# Substitutions in an antibody Fv against ribosome-binding factor A

Target, ribosome-binding factor A from the Patescibacteria group: MNYRPLRVANLIRDELSQLILRGMEFSGALVTVTEVVVDKKLEGAAVKVSILPSGKALDALRALKNNEKRLQRELGRKLNIRPMPKIHFELDRGPEKAAGVEKLLLGG

Starting antibody: VH: QVQLVQSGAEVKKPGASVKVSCKASGYDFKKFLINWMRQAPGQGLEWMGWIFPKTGLAKYADKFQGRVTFTLDTSISTAYMELSRLRSDDTAVYYCARREVEKNIAVDYWGQGTLVTVSS VL: DVVMTQSPLSLPVTLGQPASISCRSSQSLVDSDGDTYLHWYLQKPGQSPQLLIYKVSNRFSGVPDRFSGSGSGTDFTLKISRVEAEDVGVYYCMQNLFYSSTFGQGTKLEIK

The site centres on target strand residues Leu30, Val31, Thr32 and Leu52, together with Leu21 from a helix. VH Leu33, Trp50, Phe52, Leu57 and Val101 and VL Tyr99 cover this largely hydrophobic surface. The rim is more polar: CDR-H3 meets target Pro53 and Ser54, while VL meets the target's Glu25 to Gly28 loop and its helical Lys56 and Asp59.

Numbering runs sequentially along each chain, and antibody residues are marked VH or VL. All structures, and all verdicts on whether binding rises, falls or holds, are computed rather than measured. Each mutant is made from the best design so far, called the incumbent.

## VH K54R + VH E102D

Problem: VH Lys54 hydrogen-bonds to target Ser50. VH Glu102 rests against target Pro53 and Ser54, hydrogen-bonding to the serine's backbone and side chain. What follows from two substitutions that keep both charges?

Solution: The mutant is expected to be a much weaker binder, and no reliable pose emerges. Aspartate may be too short to reach target Ser54, or arginine may fit poorly, but the effects cannot be separated.

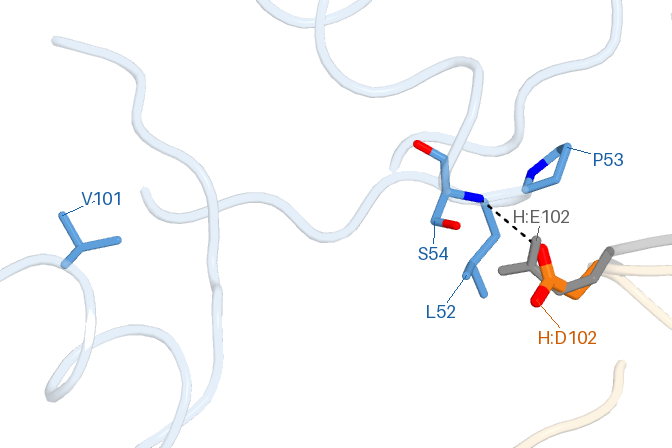
VH E102D beside target Leu52, Pro53 and Ser54, with the old side chain gray, the new one orange and target residues blue. The close-ups each come from a single predicted structure, whose polar contacts are dashed; the discussion ignores those that don't recur across predictions.

## VL Y37E

Problem: VL Tyr37 in CDR-L1 lies against target Gly28. How does glutamate fare in its place?

Solution: A much weaker binder is expected, with no dependable model of the complex. One possible cause is that a loop already carrying VL Asp31, Asp33 and Asp35 tolerates another negative charge poorly.

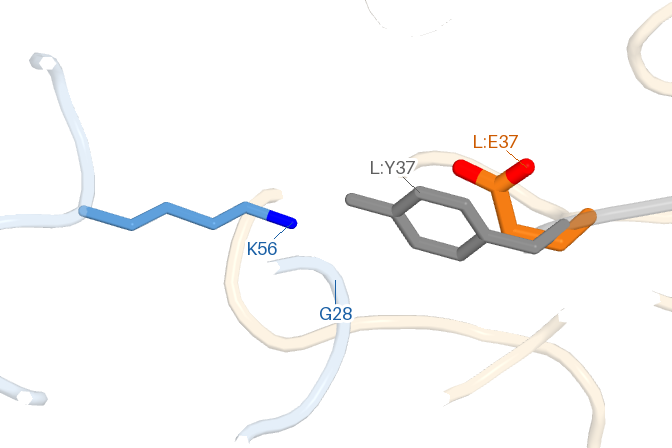
VL Y37E with target Gly28 and Lys56.

## VL F98H

Problem: VL Phe98 in CDR-L3 contacts target Glu25 and Ser27. What does histidine do here?

Solution: It is expected to make a much weaker binder. The antibody cannot be placed with confidence, but a smaller, more polar ring plausibly covers this target loop less well.

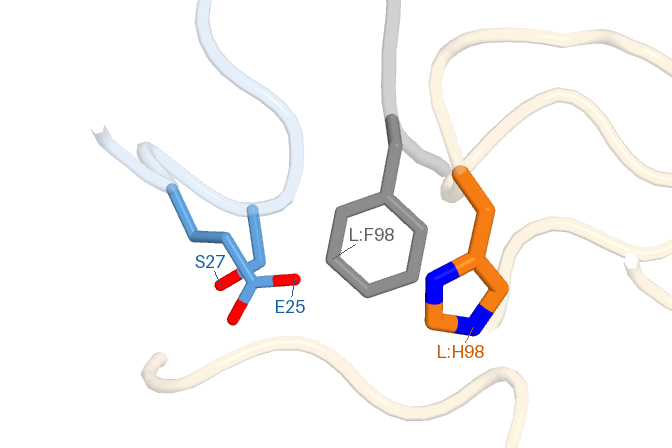
VL F98H, overlaid on the incumbent's pose, near target Glu25 and Ser27.

## VH T55N

Problem: VH Thr55 in CDR-H2 only grazes target Thr32 and Thr34. What happens with asparagine, another small polar residue?

Solution: This mutant is expected to be a much weaker binder and has no trustworthy pose. Such light contacts do not explain the loss, though threonine's branched side chain may help shape the loop.

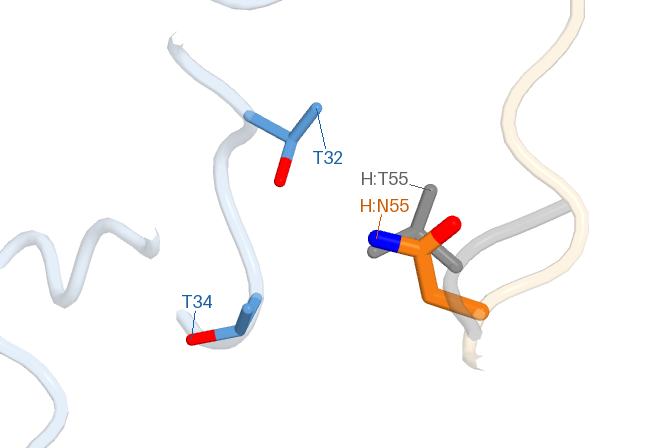
VH T55N, overlaid on the incumbent's pose, near target Thr32 and Thr34.

## VH K54Y

Problem: VH Lys54 in CDR-H2 offers a hydrogen bond to target Ser50. How does tyrosine compare?

Solution: The mutant is expected to be a stronger binder and becomes the incumbent. VH Tyr54 lies against target Thr34 and Ser50 and hydrogen-bonds to target Asp92. Its rigid ring probably covers the strands better than a flexible lysine, while holding a hydroxyl within reach of the aspartate.

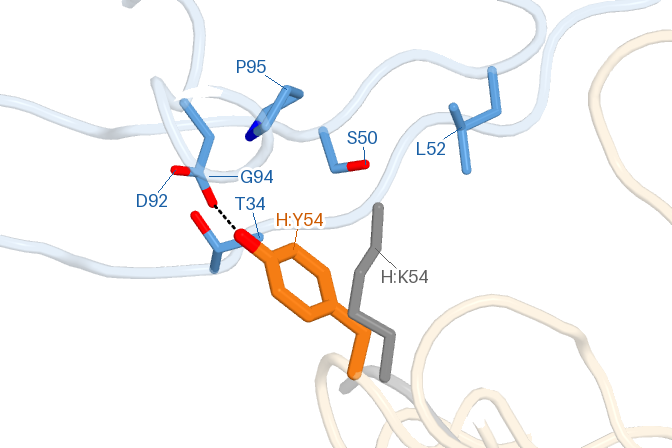
VH K54Y among target Thr34, Ser50, Leu52 and Asp92.

## VH Y54N + VL D31E

Problem: VH Tyr54 engages target Thr34, Ser50 and Asp92. VL Asp31 touches target Ser27 and forms a salt bridge with target Lys56. What if the first shrinks and the second lengthens?

Solution: The pair is expected to give a much weaker binder. VH Asn54 makes no lasting contact, and VL Glu31 keeps target Ser27 but loses the salt bridge. Either loss could be responsible, and new contacts from VL Asp33 and Tyr37 to target Lys56 apparently do not compensate.

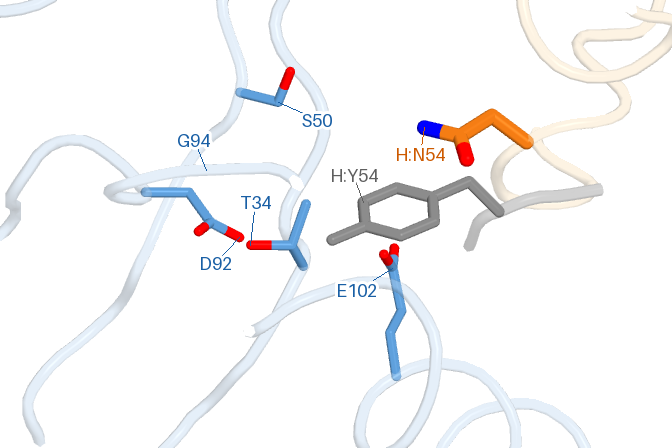
VH Y54N with target Thr34, Ser50 and Asp92.

## VH E102R + VL Y99L

Problem: VH Glu102 hydrogen-bonds to target Ser54. VL Tyr99 in CDR-L3 sits against target Leu21 and Leu30 and hydrogen-bonds to the backbone of target Val31. What do arginine and leucine bring?

Solution: A much weaker binder is expected, and its placement is uncertain. Arginine reverses the charge and leucine has no hydroxyl, so both sets of hydrogen bonds are probably disrupted.

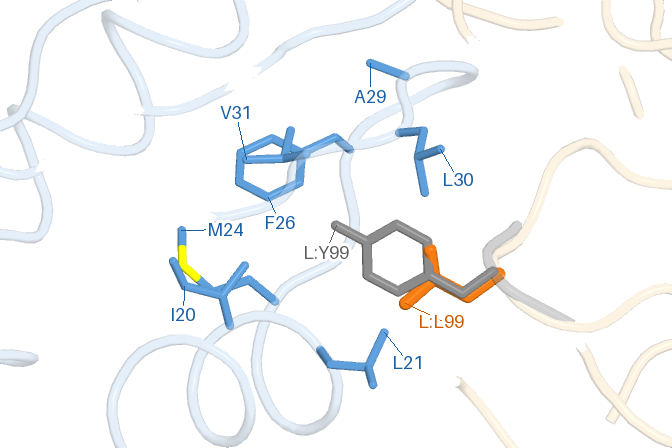
VL Y99L, overlaid on the incumbent's pose, near target Leu21, Leu30 and Val31.

## VH E102S + VL D33N

Problem: VH Glu102 holds target Pro53 and Ser54. VL Asp33 forms a salt bridge with target Lys56 but sits near the like charge of target Asp59. What comes of neutralising both antibody acids?

Solution: The result is expected to be a much weaker binder, without a settled pose. Serine may fall short of target Ser54, while asparagine gives up a salt bridge along with the repulsion. Neither effect is isolated.

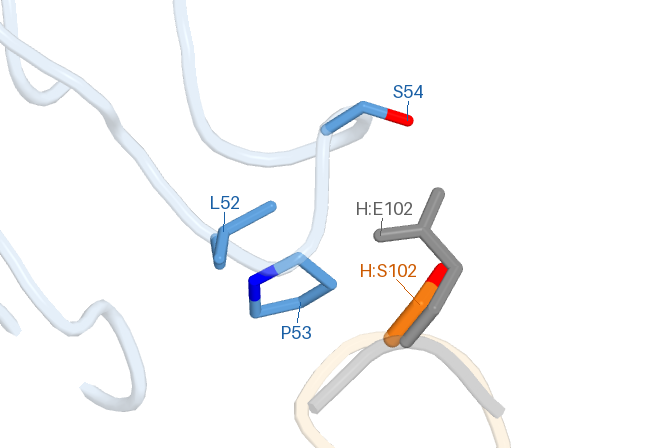
VH E102S, overlaid on the incumbent's pose, near target Leu52, Pro53 and Ser54.

## VH K31L + VH Y54P

Problem: VH Lys31 in CDR-H1 just brushes target Ala98, while VH Tyr54 meets target Thr34, Ser50 and Asp92. How do leucine and proline compare?

Solution: This mutant is expected to be a weaker binder. VH Leu31 settles against target Ala98 and the target's own Glu102, but VH Pro54 has no persistent contact. Losing the tyrosine likely outweighs the added packing.

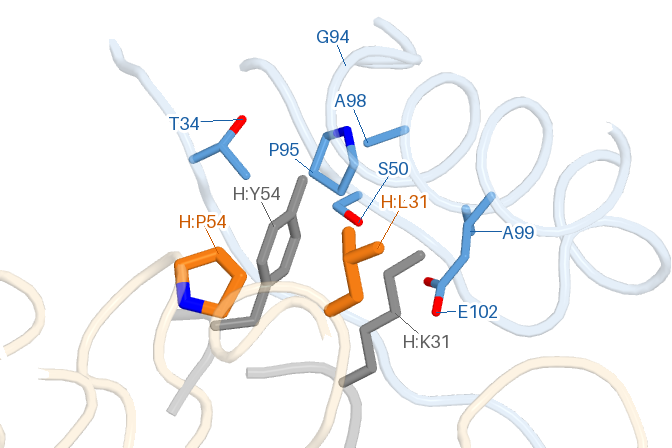
VH K31L + VH Y54P with target Thr34, Ser50, Ala98 and Glu102.

## VH F52V

Problem: VH Phe52 in CDR-H2 spans target Leu30, Thr32 and Leu52. What is the effect of a smaller hydrophobic residue?

Solution: Valine is expected to yield a much weaker binder. No convincing pose is found, but this side chain probably cannot span the strands and would leave a gap in the middle of the interface.

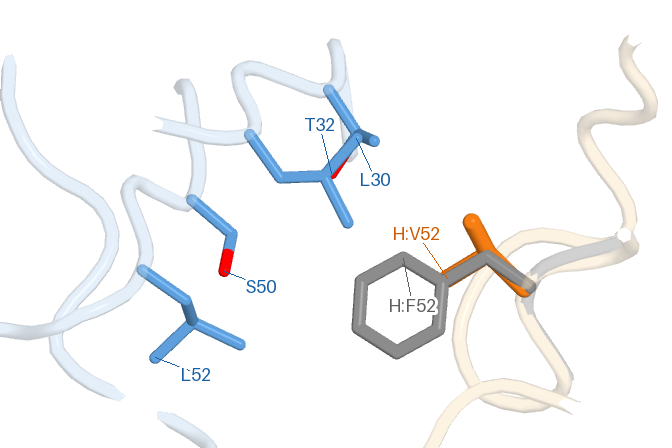
VH F52V facing target Leu30, Thr32 and Leu52.

## VH Y54L + VH E102H

Problem: VH Tyr54 hydrogen-bonds to target Asp92, and VH Glu102 to target Ser54. What changes with leucine and histidine?

Solution: The expectation is a much weaker binder, with no reliable set of contacts to inspect. Leucine's side chain cannot hydrogen-bond, and histidine may be a poor geometric match for the carboxylate it replaces.

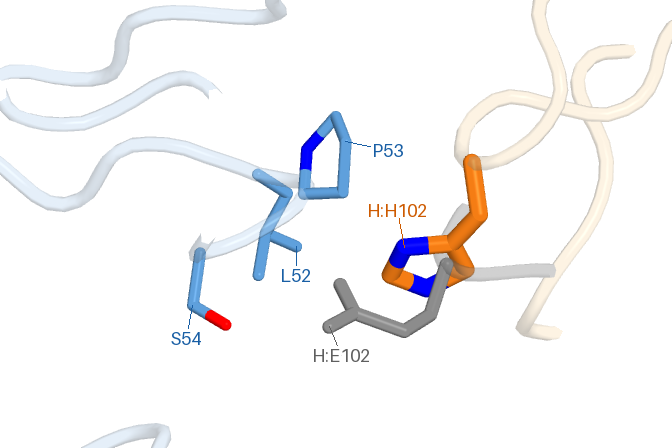
VH E102H beside target Leu52, Pro53 and Ser54.

## VH F52T + VL F98K

Problem: VH Phe52 covers target Leu30, Thr32 and Leu52, and in this incumbent VL Phe98 touches target Glu25. What if both rings give way to polar residues?

Solution: The mutant is expected to be a much weaker binder. Salt bridges form from VL Lys98 to target Glu25 and from VL Asp35 to target Lys56, but VH Thr52 merely skims target Thr32. Charge pairs at the rim seem unable to repay the lost aromatic packing.

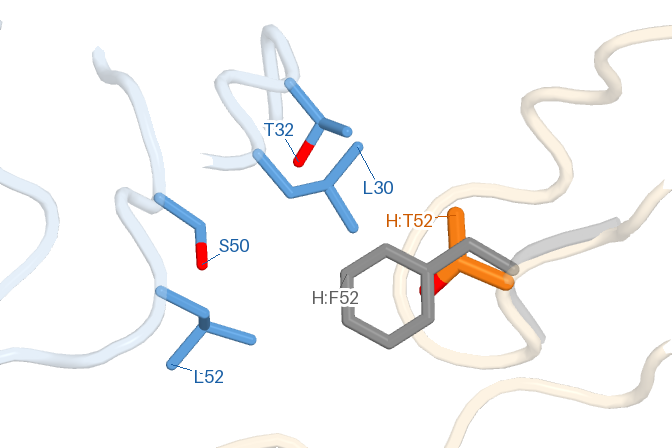
VH F52T facing target Leu30, Thr32 and Leu52.

## VL D33S + VL Y37I

Problem: VL Asp33 pairs with target Lys56 while lying close to target Asp59. VL Tyr37 rests on target Gly28 and, in this incumbent, hydrogen-bonds to its backbone. How do serine and isoleucine fare?

Solution: Together they are expected to make a stronger binder, and both join VH Tyr54 in the new incumbent. VL Ser33 hydrogen-bonds to target Lys56, while VL Ile37 has no stable target contact. VL Ser32 gains a backbone hydrogen bond with target Ser27, though some packing is lost, including VH Phe52 against target Leu30. Serine may help by engaging the lysine without repelling target Asp59, but neither substitution is tested alone.

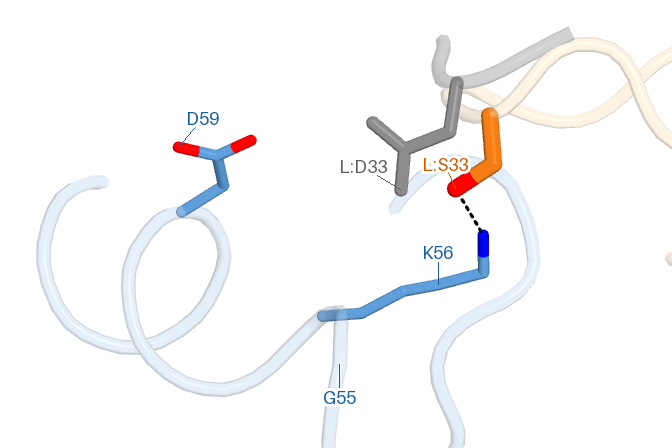
VL D33S near target Gly55, Lys56 and Asp59.

## VH E102Q

Problem: VH Glu102 lies against target Pro53 and Ser54 and hydrogen-bonds to the latter. What does glutamine, similar in shape but neutral, do?

Solution: A weaker binder is expected. VH Gln102 keeps the hydrogen bonds and the proline contact but no longer packs against target Ser54, and VL Ser33 loses its bond to target Lys56. A charged carboxylate may accept those hydrogen bonds more strongly than an amide does.

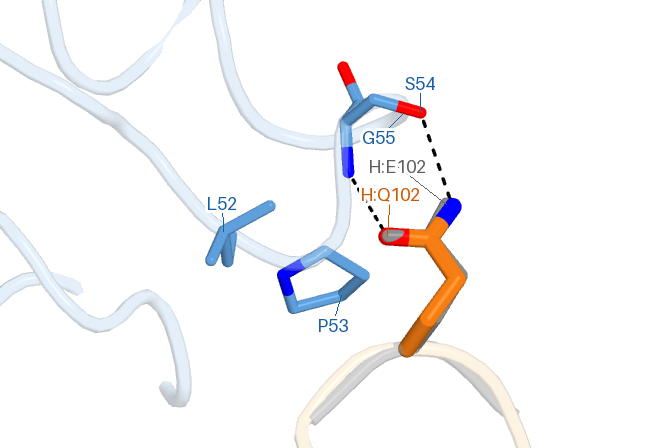
VH E102Q with target Pro53, Ser54 and Gly55.

## VL D31S + VL Y99I

Problem: VL Asp31 touches target Lys56 and forms a salt bridge with it. VL Tyr99 contacts target Leu21, Leu30 and the Val31 backbone. What results from serine and isoleucine here?

Solution: This pair is expected to produce a much weaker binder. VL Ser31 offers target Lys56 only a hydrogen bond, and VL Ile99 retains only target Leu21. VL Ser32 and Ser33 also lose hydrogen bonds. The missing charge, the missing tyrosine or both could account for the drop.

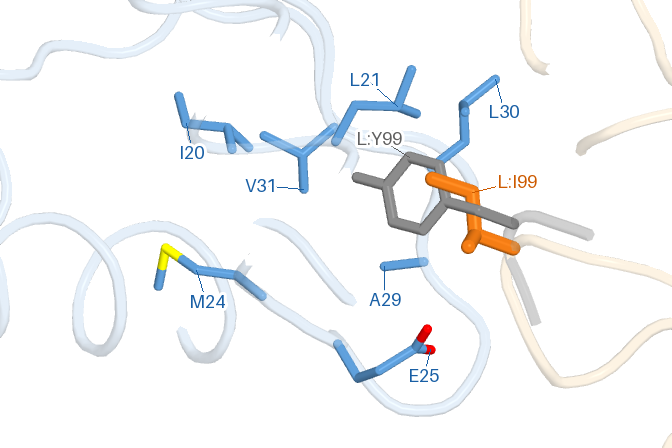
VL Y99I among target Leu21, Leu30 and Val31.

## VH V101Y + VL D31E

Problem: VH Val101 in CDR-H3 touches target Leu52, and VL Asp31 both packs and pairs with target Lys56. What happens when both side chains grow?

Solution: The mutant is expected to be a weaker binder. VH Tyr101 reaches target Leu30 as well as Leu52, and VL Glu31 keeps the salt bridge without the packing. VH Glu102 and Ile105 lose packing against target Ser54 and Pro53, respectively. The bulky ring may displace CDR-H3, although the longer acid could also contribute.

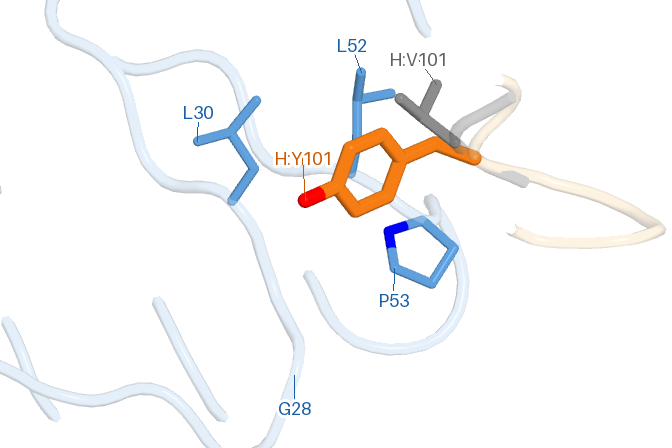
VH V101Y near target Leu30, Leu52 and Pro53.

## VH L33F

Problem: VH Leu33 in CDR-H1 meets target Leu30. How does phenylalanine compare?

Solution: It is expected to give a weaker binder. VH Phe33 still touches target Leu30, but VH Trp50 trades that residue for target Thr32, and VH Tyr54 trades target Ser50 for Pro95. The larger ring probably crowds its neighbours without gaining a new partner.

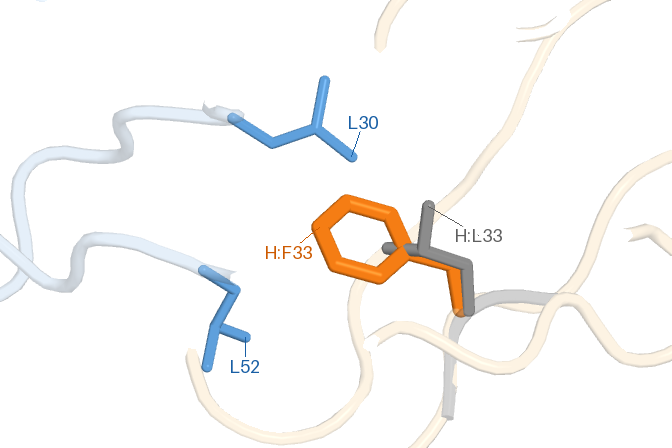
VH L33F near target Leu30 and Leu52, with the earlier antibody overlaid on the mutant's pose.

## VH V101L + VL S32N

Problem: VH Val101 contacts target Leu52, while VL Ser32 hydrogen-bonds through its backbone to target Ser27. What do two slightly longer residues change?

Solution: The mutant is expected to be a stronger binder and takes over as incumbent. VH Leu101 spans target Leu30 and Leu52, and VH Phe52 regains target Leu30. VL Asn32 lies against target Ser27, retains backbone hydrogen bonding to it, and adds bonds to target Lys56 and Asp59. Leucine plausibly fills out the hydrophobic centre, while an amide can both accept from lysine and donate to aspartate. Their separate shares are unknown.

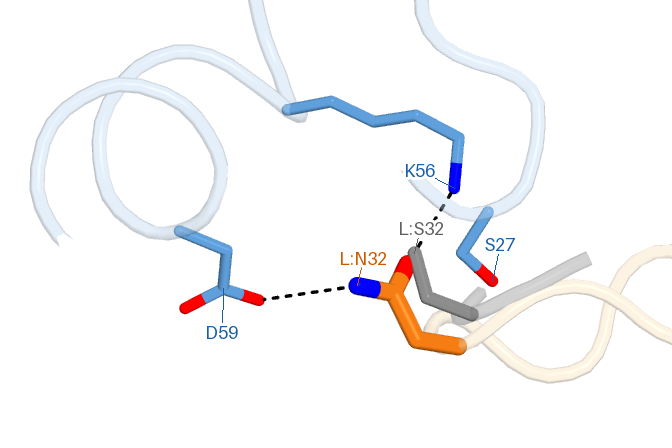
VL S32N with target Ser27, Lys56 and Asp59.

## The resulting design

The best design carries VH K54Y + VH V101L + VL S32N + VL D33S + VL Y37I. It is expected to be a much stronger binder than the starting antibody, and its interface is modelled with moderate confidence.

Final antibody: VH: QVQLVQSGAEVKKPGASVKVSCKASGYDFKKFLINWMRQAPGQGLEWMGWIFPYTGLAKYADKFQGRVTFTLDTSISTAYMELSRLRSDDTAVYYCARRELEKNIAVDYWGQGTLVTVSS VL: DVVMTQSPLSLPVTLGQPASISCRSSQSLVDNSGDTILHWYLQKPGQSPQLLIYKVSNRFSGVPDRFSGSGSGTDFTLKISRVEAEDVGVYYCMQNLFYSSTFGQGTKLEIK

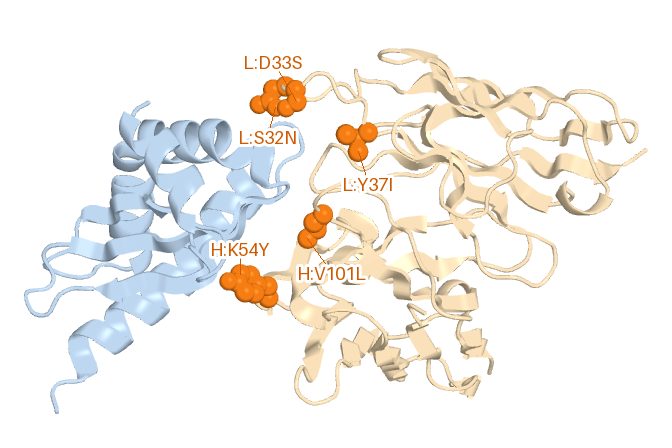
The whole final complex, with the target pale blue, the antibody pale orange and the side chains that differ from the start as orange spheres.

## What this target wants

At the centre, the predictions favor well-fitted hydrophobic cover for target Leu21, Leu30 and Leu52: aromatic rings at VH 50 and 52, and leucines at VH 33, 57 and 101. Tyrosine suits VH 54 and VL 99, where it combines packing with a hydrogen bond to target Asp92 or Val31.

At the rim, they favor glutamate at VH 102 for target Ser54, aspartate at VL 31 for target Lys56, and neutral hydrogen-bonding residues at VL 32 and 33, near target Lys56 and Asp59. VH Thr55 and VL Phe98 appear worth keeping. Of the retained substitutions, only VH K54Y is tested alone; the others, including VL Y37I, are supported as pairs.

The predictions argue against shrinking VH 52, enlarging VH 33, replacing VH Glu102 even with glutamine, putting an acid at VL 37, or trading central packing for salt bridges at the rim.